# Nanobody mutants against a Tsukamurella thioesterase domain-containing protein

Target, a thioesterase domain-containing protein from Tsukamurella: MTFQELVDYNASLPFNRWAGIEVLSADREEVVLRLERRDDLCQNVGGLHAALIAGVLENACGYALAMHPGAGGLVTQMDTQFLRPAQGEAFLAVGRVIKPGSKQSFSEADFFVEVDGARGPRFATARALIVPS

Starting nanobody, numbered sequentially along the chain: QVQLVESGGGLVQAGGSLRLSCVVSGSLFGVTQMGWYRQAPGKQRELVAAITSDGYLRYVDSVKGRFTISKDNAKKTVYLQMNSLKPEDTADYFCNLIIPRGGIRFVWGQGTQVTVSS

In silico complex, binder last:
Amino acid sequence: MTFQELVDYNASLPFNRWAGIEVLSADREEVVLRLERRDDLCQNVGGLHAALIAGVLENACGYALAMHPGAGGLVTQMDTQFLRPAQGEAFLAVGRVIKPGSKQSFSEADFFVEVDGARGPRFATARALIVPS
Amino acid sequence: QVQLVESGGGLVQAGGSLRLSCVVSGSLFGVTQMGWYRQAPGKQRELVAAITSDGYLRYVDSVKGRFTISKDNAKKTVYLQMNSLKPEDTADYFCNLIIPRGGIRFVWGQGTQVTVSS
């Protein structure tokens, strides 16, 4: 999987196009997704909707594994921690592989408010079990 | 197994037209995004056109208005109609699809060469 192939795959997904989920960078070490705030992505108190937060974290976990040769699968379980309100103008989700495997793999992701183009406060995290289908 | 077989490439003068075809064997036709990529010598493979599973059409800016992607479900075939061809369109053209199971995996055809002379 190349960076450009991941960008193209991400753009193929109707939800990801609608939400504006962007693949900013991707290699074997980590995948970085970017999302800009829109009012229709937020819950009633102005932070990102929890379903969107979980969906982006799941993408970051799965995409991180996709950058590993011979690896891949479906996320069958994900544990998500909502640490604080996701308030800001843009957000960065960072995914990485904890352990690749032929029968099961583990990935993790962290979600940050973007501050001055860099990773600001972390507002959510996830760990995912990925199984070949 | 899925197999992709491209045809329709060749030599054409600038301003001319070609129609590329990609026959998809197996059960994955239309299930995921299908598309055309190209690779010129010394360059990375780039997206040219795609049709998503929900019918959304994607084109690289340099081919908008000149190229049209389409499909024929009965023939399990994806087409790329290339009009107003330019020398910079010269490349190997590859049909692809994405396997929906086992993670994110692109499947590529063998490619068909398009050469546009000035």
């Amino acid at each position: 999987m190349t960076f450009q192939e991941l960008v193209d795959y991400n753009a193929s997904l109707p939800f990801n196009r609608w939400a504006g989920i962007e693949v900013l960078s991707a290699d074997r070490e980590e995948v970085v997704l970017r999302l800009e705030r829109r009012d229709d992505l937020c819950q009633n108190v102005g932070g990102l909707h929890a379903a969107l937060i979980a969906g982006v974290l799941e993408n970051a976990c799965g995409y991180a594994l996709a950058m590993h040769p011979g690896a891949g699968g479906l996320v069958t379980q994900m544990d998500t921690q909502f640490l604080r309100p996701a308030q800001g103008e843009a957000f960065l989700a960072v995914g990485r592989v904890i352990k690749p495997g032929s029968k099961q793999s583990f990935s993790e992701a962290d979600f940050f408010v973007e501050v001055d183009g860099a990773r600001g406060p972390r507002f959510a995290t996830a760990r995912a079990l990925i199984v070949p289908s | 197994q899925v197999q992709l077989v491209e045809s329709g490439g060749g030599l054409v003068q600038a301003g001319g037209s070609l129609r590329l075809s990609c026959v998809v064997s197996g059960s994955l036709f239309g299930v995921t995004q299908m598309g055309w990529y190209r690779q010129a010598p010394g360059k990375q493979r780039e997206l040219v056109a795609a049709i998503t599973s929900d019918g959304y059409l994607r084109y690289v800016d340099s081919v908008k208005g000149r190229f049209t992607i389409s499909k024929d479900n009965a023939k399990k075939t994806v087409y790329l109609q290339m009009n107003s061809l330019k020398p910079e369109d010269t490349a190997d053209y590859f049909c692809n699809l994405i396997i929906p199971r086992g993670g994110i995996r692109f499947v590529w055809g063998q490619g068909t060469q398009v050469t546009v002379s000035s």

All structures and outcomes here are computed predictions, untested by experiment.

1. Scoring D54F suggests poorer binding to the target. In the parent, CDR2 residue D54 packs against target P14 and forms a salt bridge with target R17. The mutant has no reliable pose, plausibly because a bulky, neutral ring suits this site less than a small carboxylate. The starting design remains the parent.

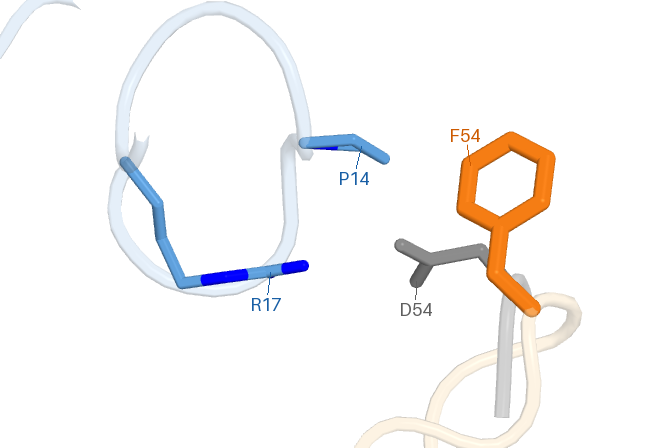
D54F, overlaid on the parent's pose near target P14 and R17, with the old side chain gray, the new one orange and target residues blue. Throughout, dashed lines are the polar contacts of just the one model drawn; the text follows the consensus of the predictions, so the two can differ.

2. R58L appears, in the model, to impair binding. R58 in CDR2 pairs with target D8 and rests against target A11. Leucine cannot form that salt bridge, which may be why the mutant's placement becomes uncertain. R58 stays.

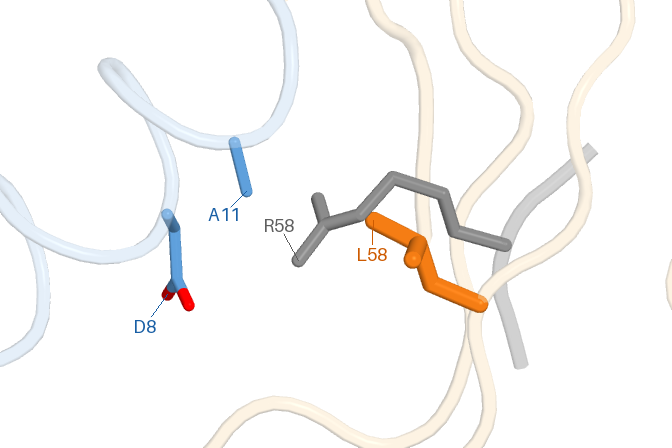
R58L beside target D8 and A11.

3. Swapping in R101F is expected to leave the nanobody about as good a binder. Both arginine and phenylalanine at this CDR3 position only graze target S133, so the side chain probably contributes little. The parent is unchanged.

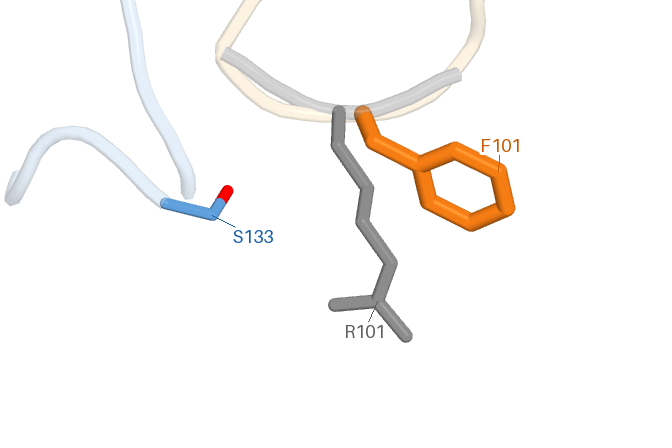
R101F beside target S133.

4. Carrying Q33V and D54T, the binder is predicted to bind less well than the parent. The edits replace CDR1 residue Q33, which lies against target S12, and remove the charge facing target R17. No dependable pose emerges, and the two effects cannot be separated here. Neither edit is kept.

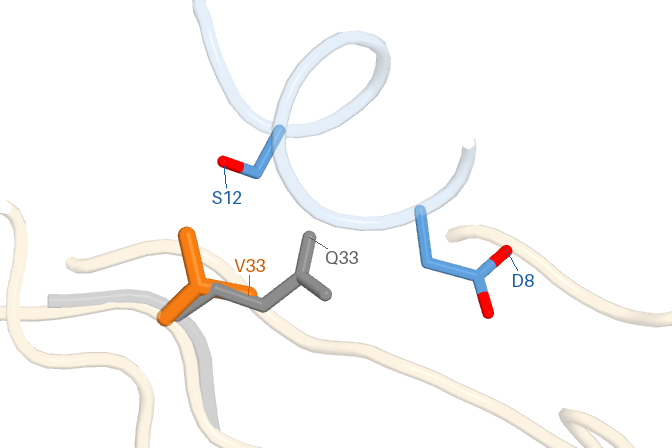
Q33V, overlaid on the parent's pose near target D8 and S12.

5. The computed outcome of P100L is a much more stable complex. P100 in CDR3 makes no persistent target contact, whereas leucine packs against L74 on a target strand. Binder T32 also gains a hydrogen bond to target S12, and binder I98 gains contact with target D8. Both the added hydrophobic contact and release from proline's backbone constraint could contribute. This mutant becomes the parent.

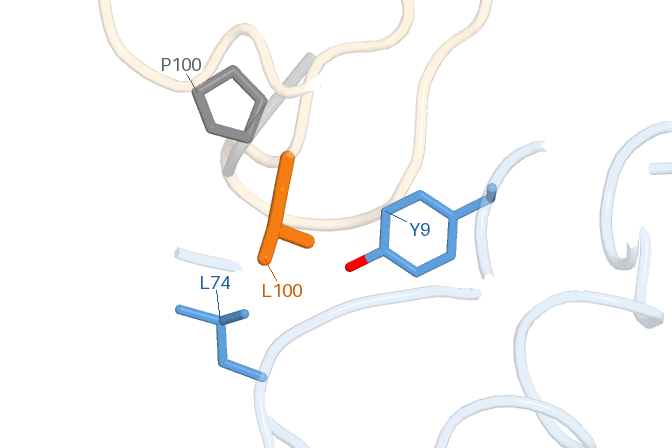
P100L beside target Y9 and L74.

6. Scoring I98P with G103T suggests far poorer binding, and the mutant is dropped. In the parent's CDR3, I98 packs against target D8 and Y9, while G103 only brushes target G73. The mutant cannot be placed with confidence. Introducing proline and removing glycine both restrict the backbone, so either could distort the loop.

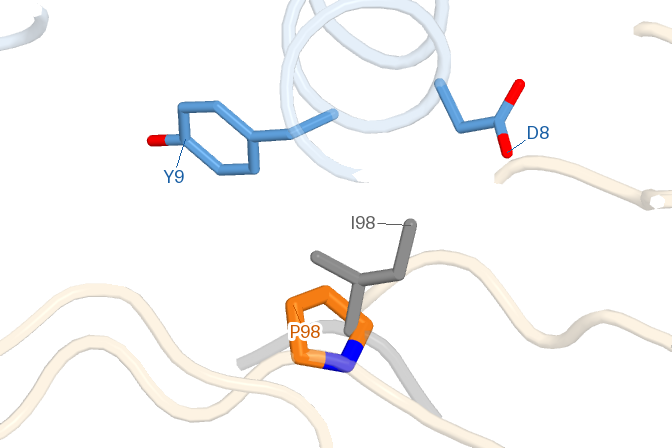
I98P beside target D8 and Y9.

7. I104L appears to weaken predicted binding. Leucine at this CDR3 position packs against target M1 and Y9, as isoleucine does, but binder L100 loses contact with target L74. Moving the side-chain branch may subtly change how the loop sits. I104 is retained.

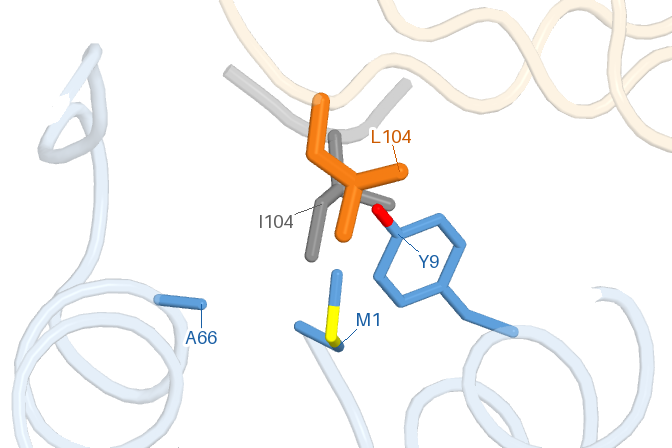
I104L beside target M1, Y9 and A66.

8. Swapping in D54N is predicted to make the nanobody a much weaker binder. Asparagine is close to aspartate in size but lacks the charge that pairs with target R17, and the model finds no reliable pose. This points to a role for the charge itself. The edit is discarded.

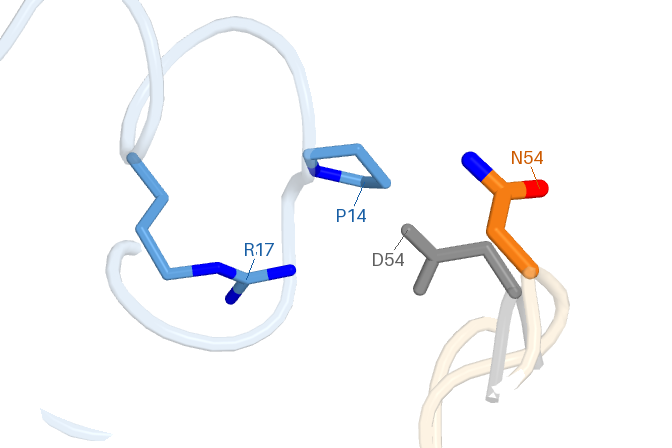
D54N beside target P14 and R17.

9. Carrying D54E, the binder falls far below the parent in predicted binding. Glutamate preserves both the packing on target P14 and the salt bridge with target R17, so the contacts do not explain the drop. The site may need aspartate's shorter reach as well as its charge. D54 stays.

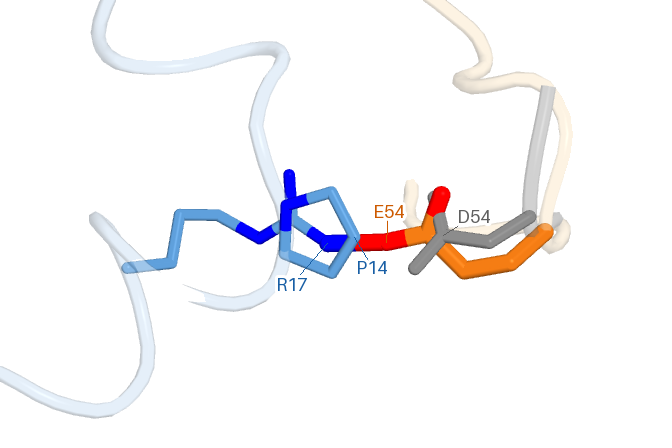
D54E beside target P14 and R17.

10. The modelled outcome of D54T alone is a strongly destabilized complex. Threonine is small and polar but cannot form the salt bridge with target R17, and the pose is again uncertain. The edit is therefore unfavorable even without Q33V, and is not kept.

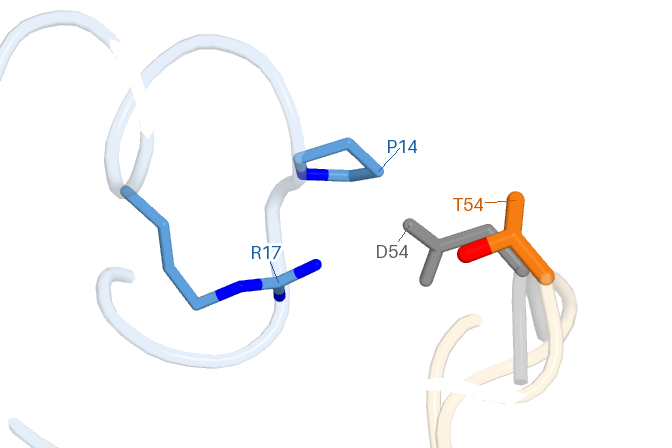
D54T beside target P14 and R17.

11. Scoring Y56N with I104M suggests much poorer binding. The edits remove the CDR2 ring that lies against target R17 and put a flexible, unbranched chain in place of the isoleucine on target M1 and Y9. No trustworthy pose results, and either edit could be responsible. The parent stands.

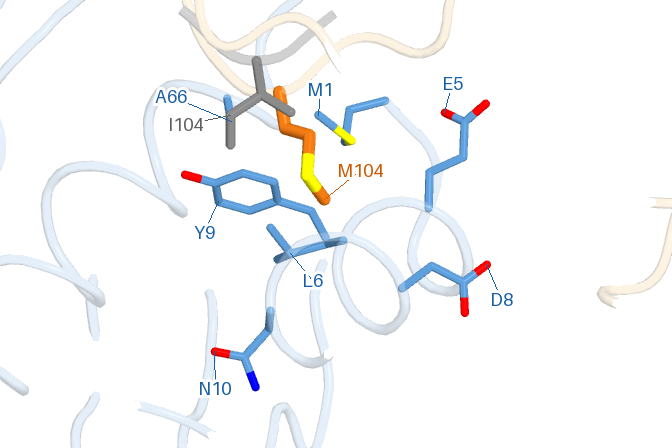
I104M, overlaid on the parent's pose near target M1, E5, L6, D8, Y9, N10 and A66.

12. T52Y appears to improve modelled binding. T52 in CDR2 packs only against target S12, whereas tyrosine spans target A11, S12 and R17. Elsewhere, binder Q33 leaves target S12, binder R58 loses its salt bridge with target D8, and binder L100 leaves target L74. The ring's broader coverage of the helical surface seems to outweigh these losses. This mutant is the new parent.

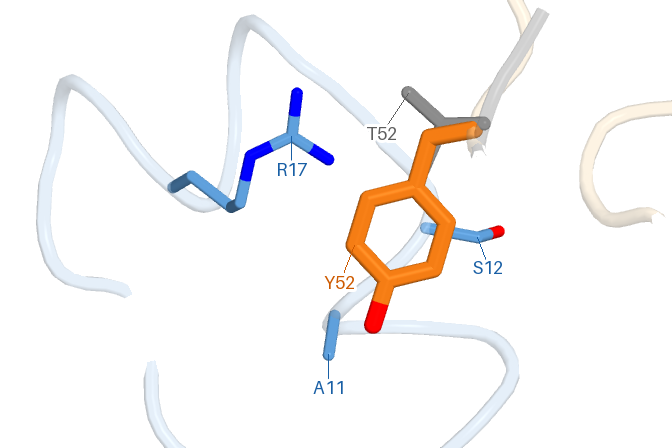
T52Y beside target A11, S12 and R17.

13. Swapping in F29E and L100D is expected to make the nanobody a stronger binder. L100 now barely reaches target Y9, whereas aspartate packs against it and forms a hydrogen bond, as suits a carboxylate near a tyrosine hydroxyl. Position 29 in CDR1 has no lasting target contact before or after. The new bond is a plausible cause, but neither edit is tested alone. Both are carried forward.

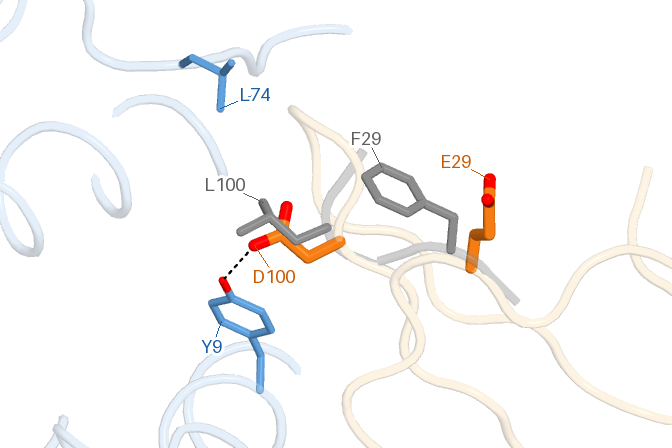
L100D and F29E, with target Y9 and L74.

14. Carrying R101K, the binder is essentially unchanged from the parent in predicted binding. Lysine, like arginine and the earlier phenylalanine, makes only glancing contact with target S133, consistent with a tolerant position at the edge of the interface. R101 is retained.

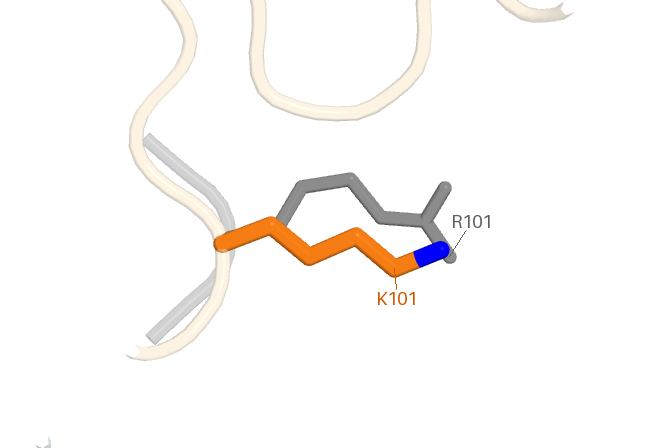
R101K, with no target residue near enough to be drawn.

15. The computed outcome of I98F is a much less stable complex. Phenylalanine keeps isoleucine's contacts with target D8 and Y9 and adds target S12, while binder T32 gains contact with target L13. However, binder Y37 and F106 both stop packing against target D8. The larger ring may crowd its neighbors, offsetting the new contacts. I98 stays.

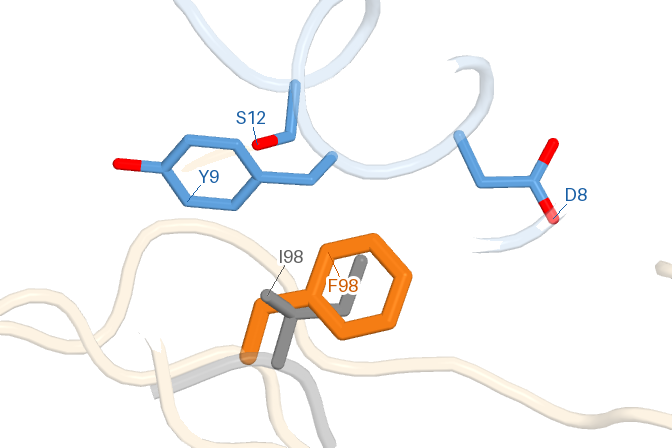
I98F beside target D8, Y9 and S12.

16. Scoring Y56F suggests roughly unchanged binding. Phenylalanine packs against target R17 as tyrosine does, so the hydroxyl seems dispensable. Binder Y37 loses its packing on target D8 at no evident cost, making that loss alone an unlikely explanation for the I98F result. The parent keeps Y56.

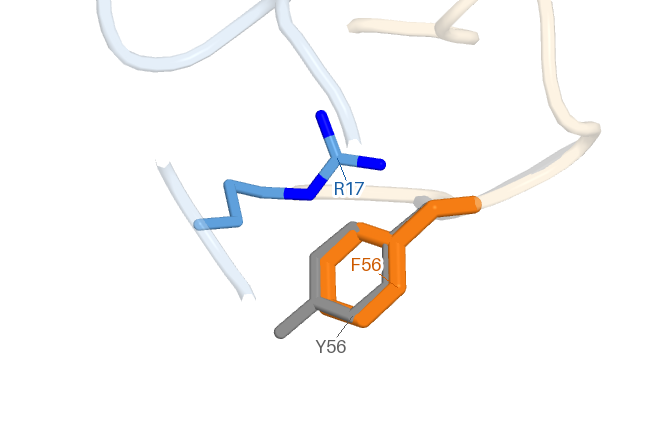
Y56F beside target R17.

17. D54P with F106V appears, in the model, to impair binding severely. Proline removes the charge facing target R17, and valine replaces the CDR3 ring that covers target E5, D8 and Y9. The mutant has no reliable pose and is dropped. Because other D54 replacements are unfavorable alone, the result says little about F106V itself.

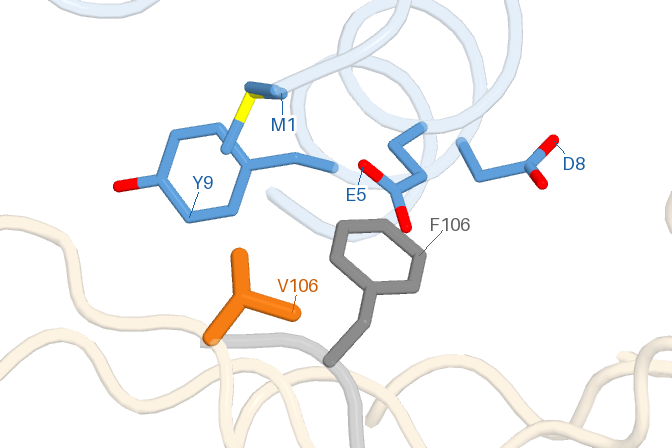
F106V beside target M1, E5, D8 and Y9.

18. Swapping in I104N is predicted to leave the nanobody a far weaker binder. Asparagine still contacts target M1 and Y9, but a polar amide probably suits their nonpolar surfaces poorly. Together with I104L, this suggests that both hydrophobicity and shape matter here. The edit is not kept.

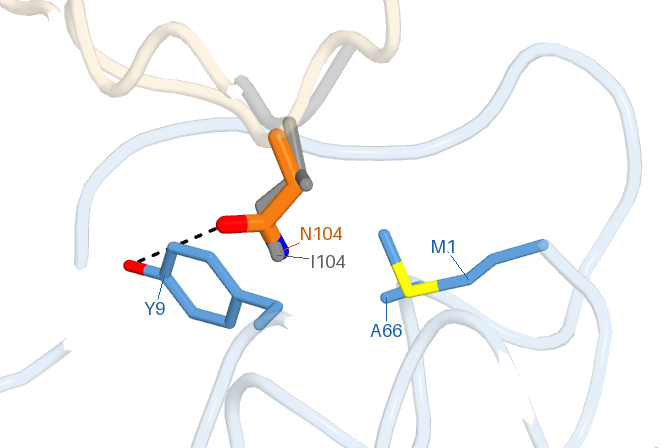
I104N beside target M1, Y9 and A66.

The best design is mutant 13, which differs from the start by F29E, T52Y and P100D. It has a confidently modelled interface and is predicted to bind far better than the starting nanobody.

Its sequence is: QVQLVESGGGLVQAGGSLRLSCVVSGSLEGVTQMGWYRQAPGKQRELVAAIYSDGYLRYVDSVKGRFTISKDNAKKTVYLQMNSLKPEDTADYFCNLIIDRGGIRFVWGQGTQVTVSS

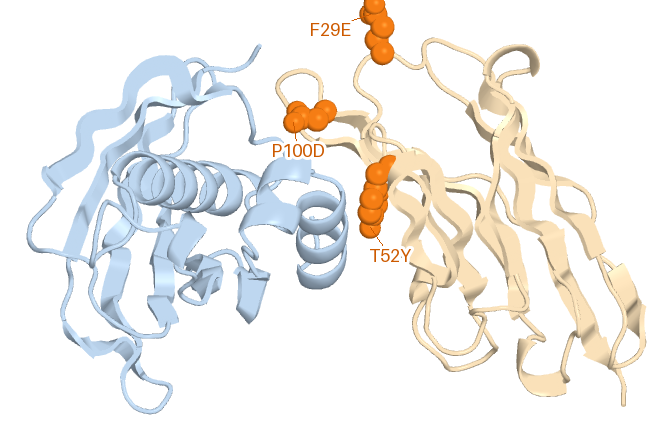
The final complex, with the target pale blue, the binder pale orange and the side chains that differ from the start as orange spheres.

The predictions favor a binder that covers the target's helical surface from E5 to R17. Around target R17, they favor aspartate at binder position 54, where even glutamate fares much worse, with tyrosine at 52 and either tyrosine or phenylalanine at 56.

Around target D8 and Y9, they favor isoleucine at binder positions 98 and 104, the latter also packing against target M1. Binder F106 adds aromatic packing, though its contribution is not isolated. At binder position 100, leucine improves on proline, and the best design has an aspartate, introduced together with F29E, that hydrogen-bonds to target Y9. Further hydrogen bonds link binder T32 to target S12, binder Y37 to target D8, and the backbone of binder G102 to target G73 and S133.

Binder position 101 tolerates both replacements tried. The predictions argue against replacing D54, enlarging I98 to an aromatic ring, and reshaping I104 or making it polar. They also disfavor leucine at 58 in the starting design, although the salt bridge from R58 is absent in the best one.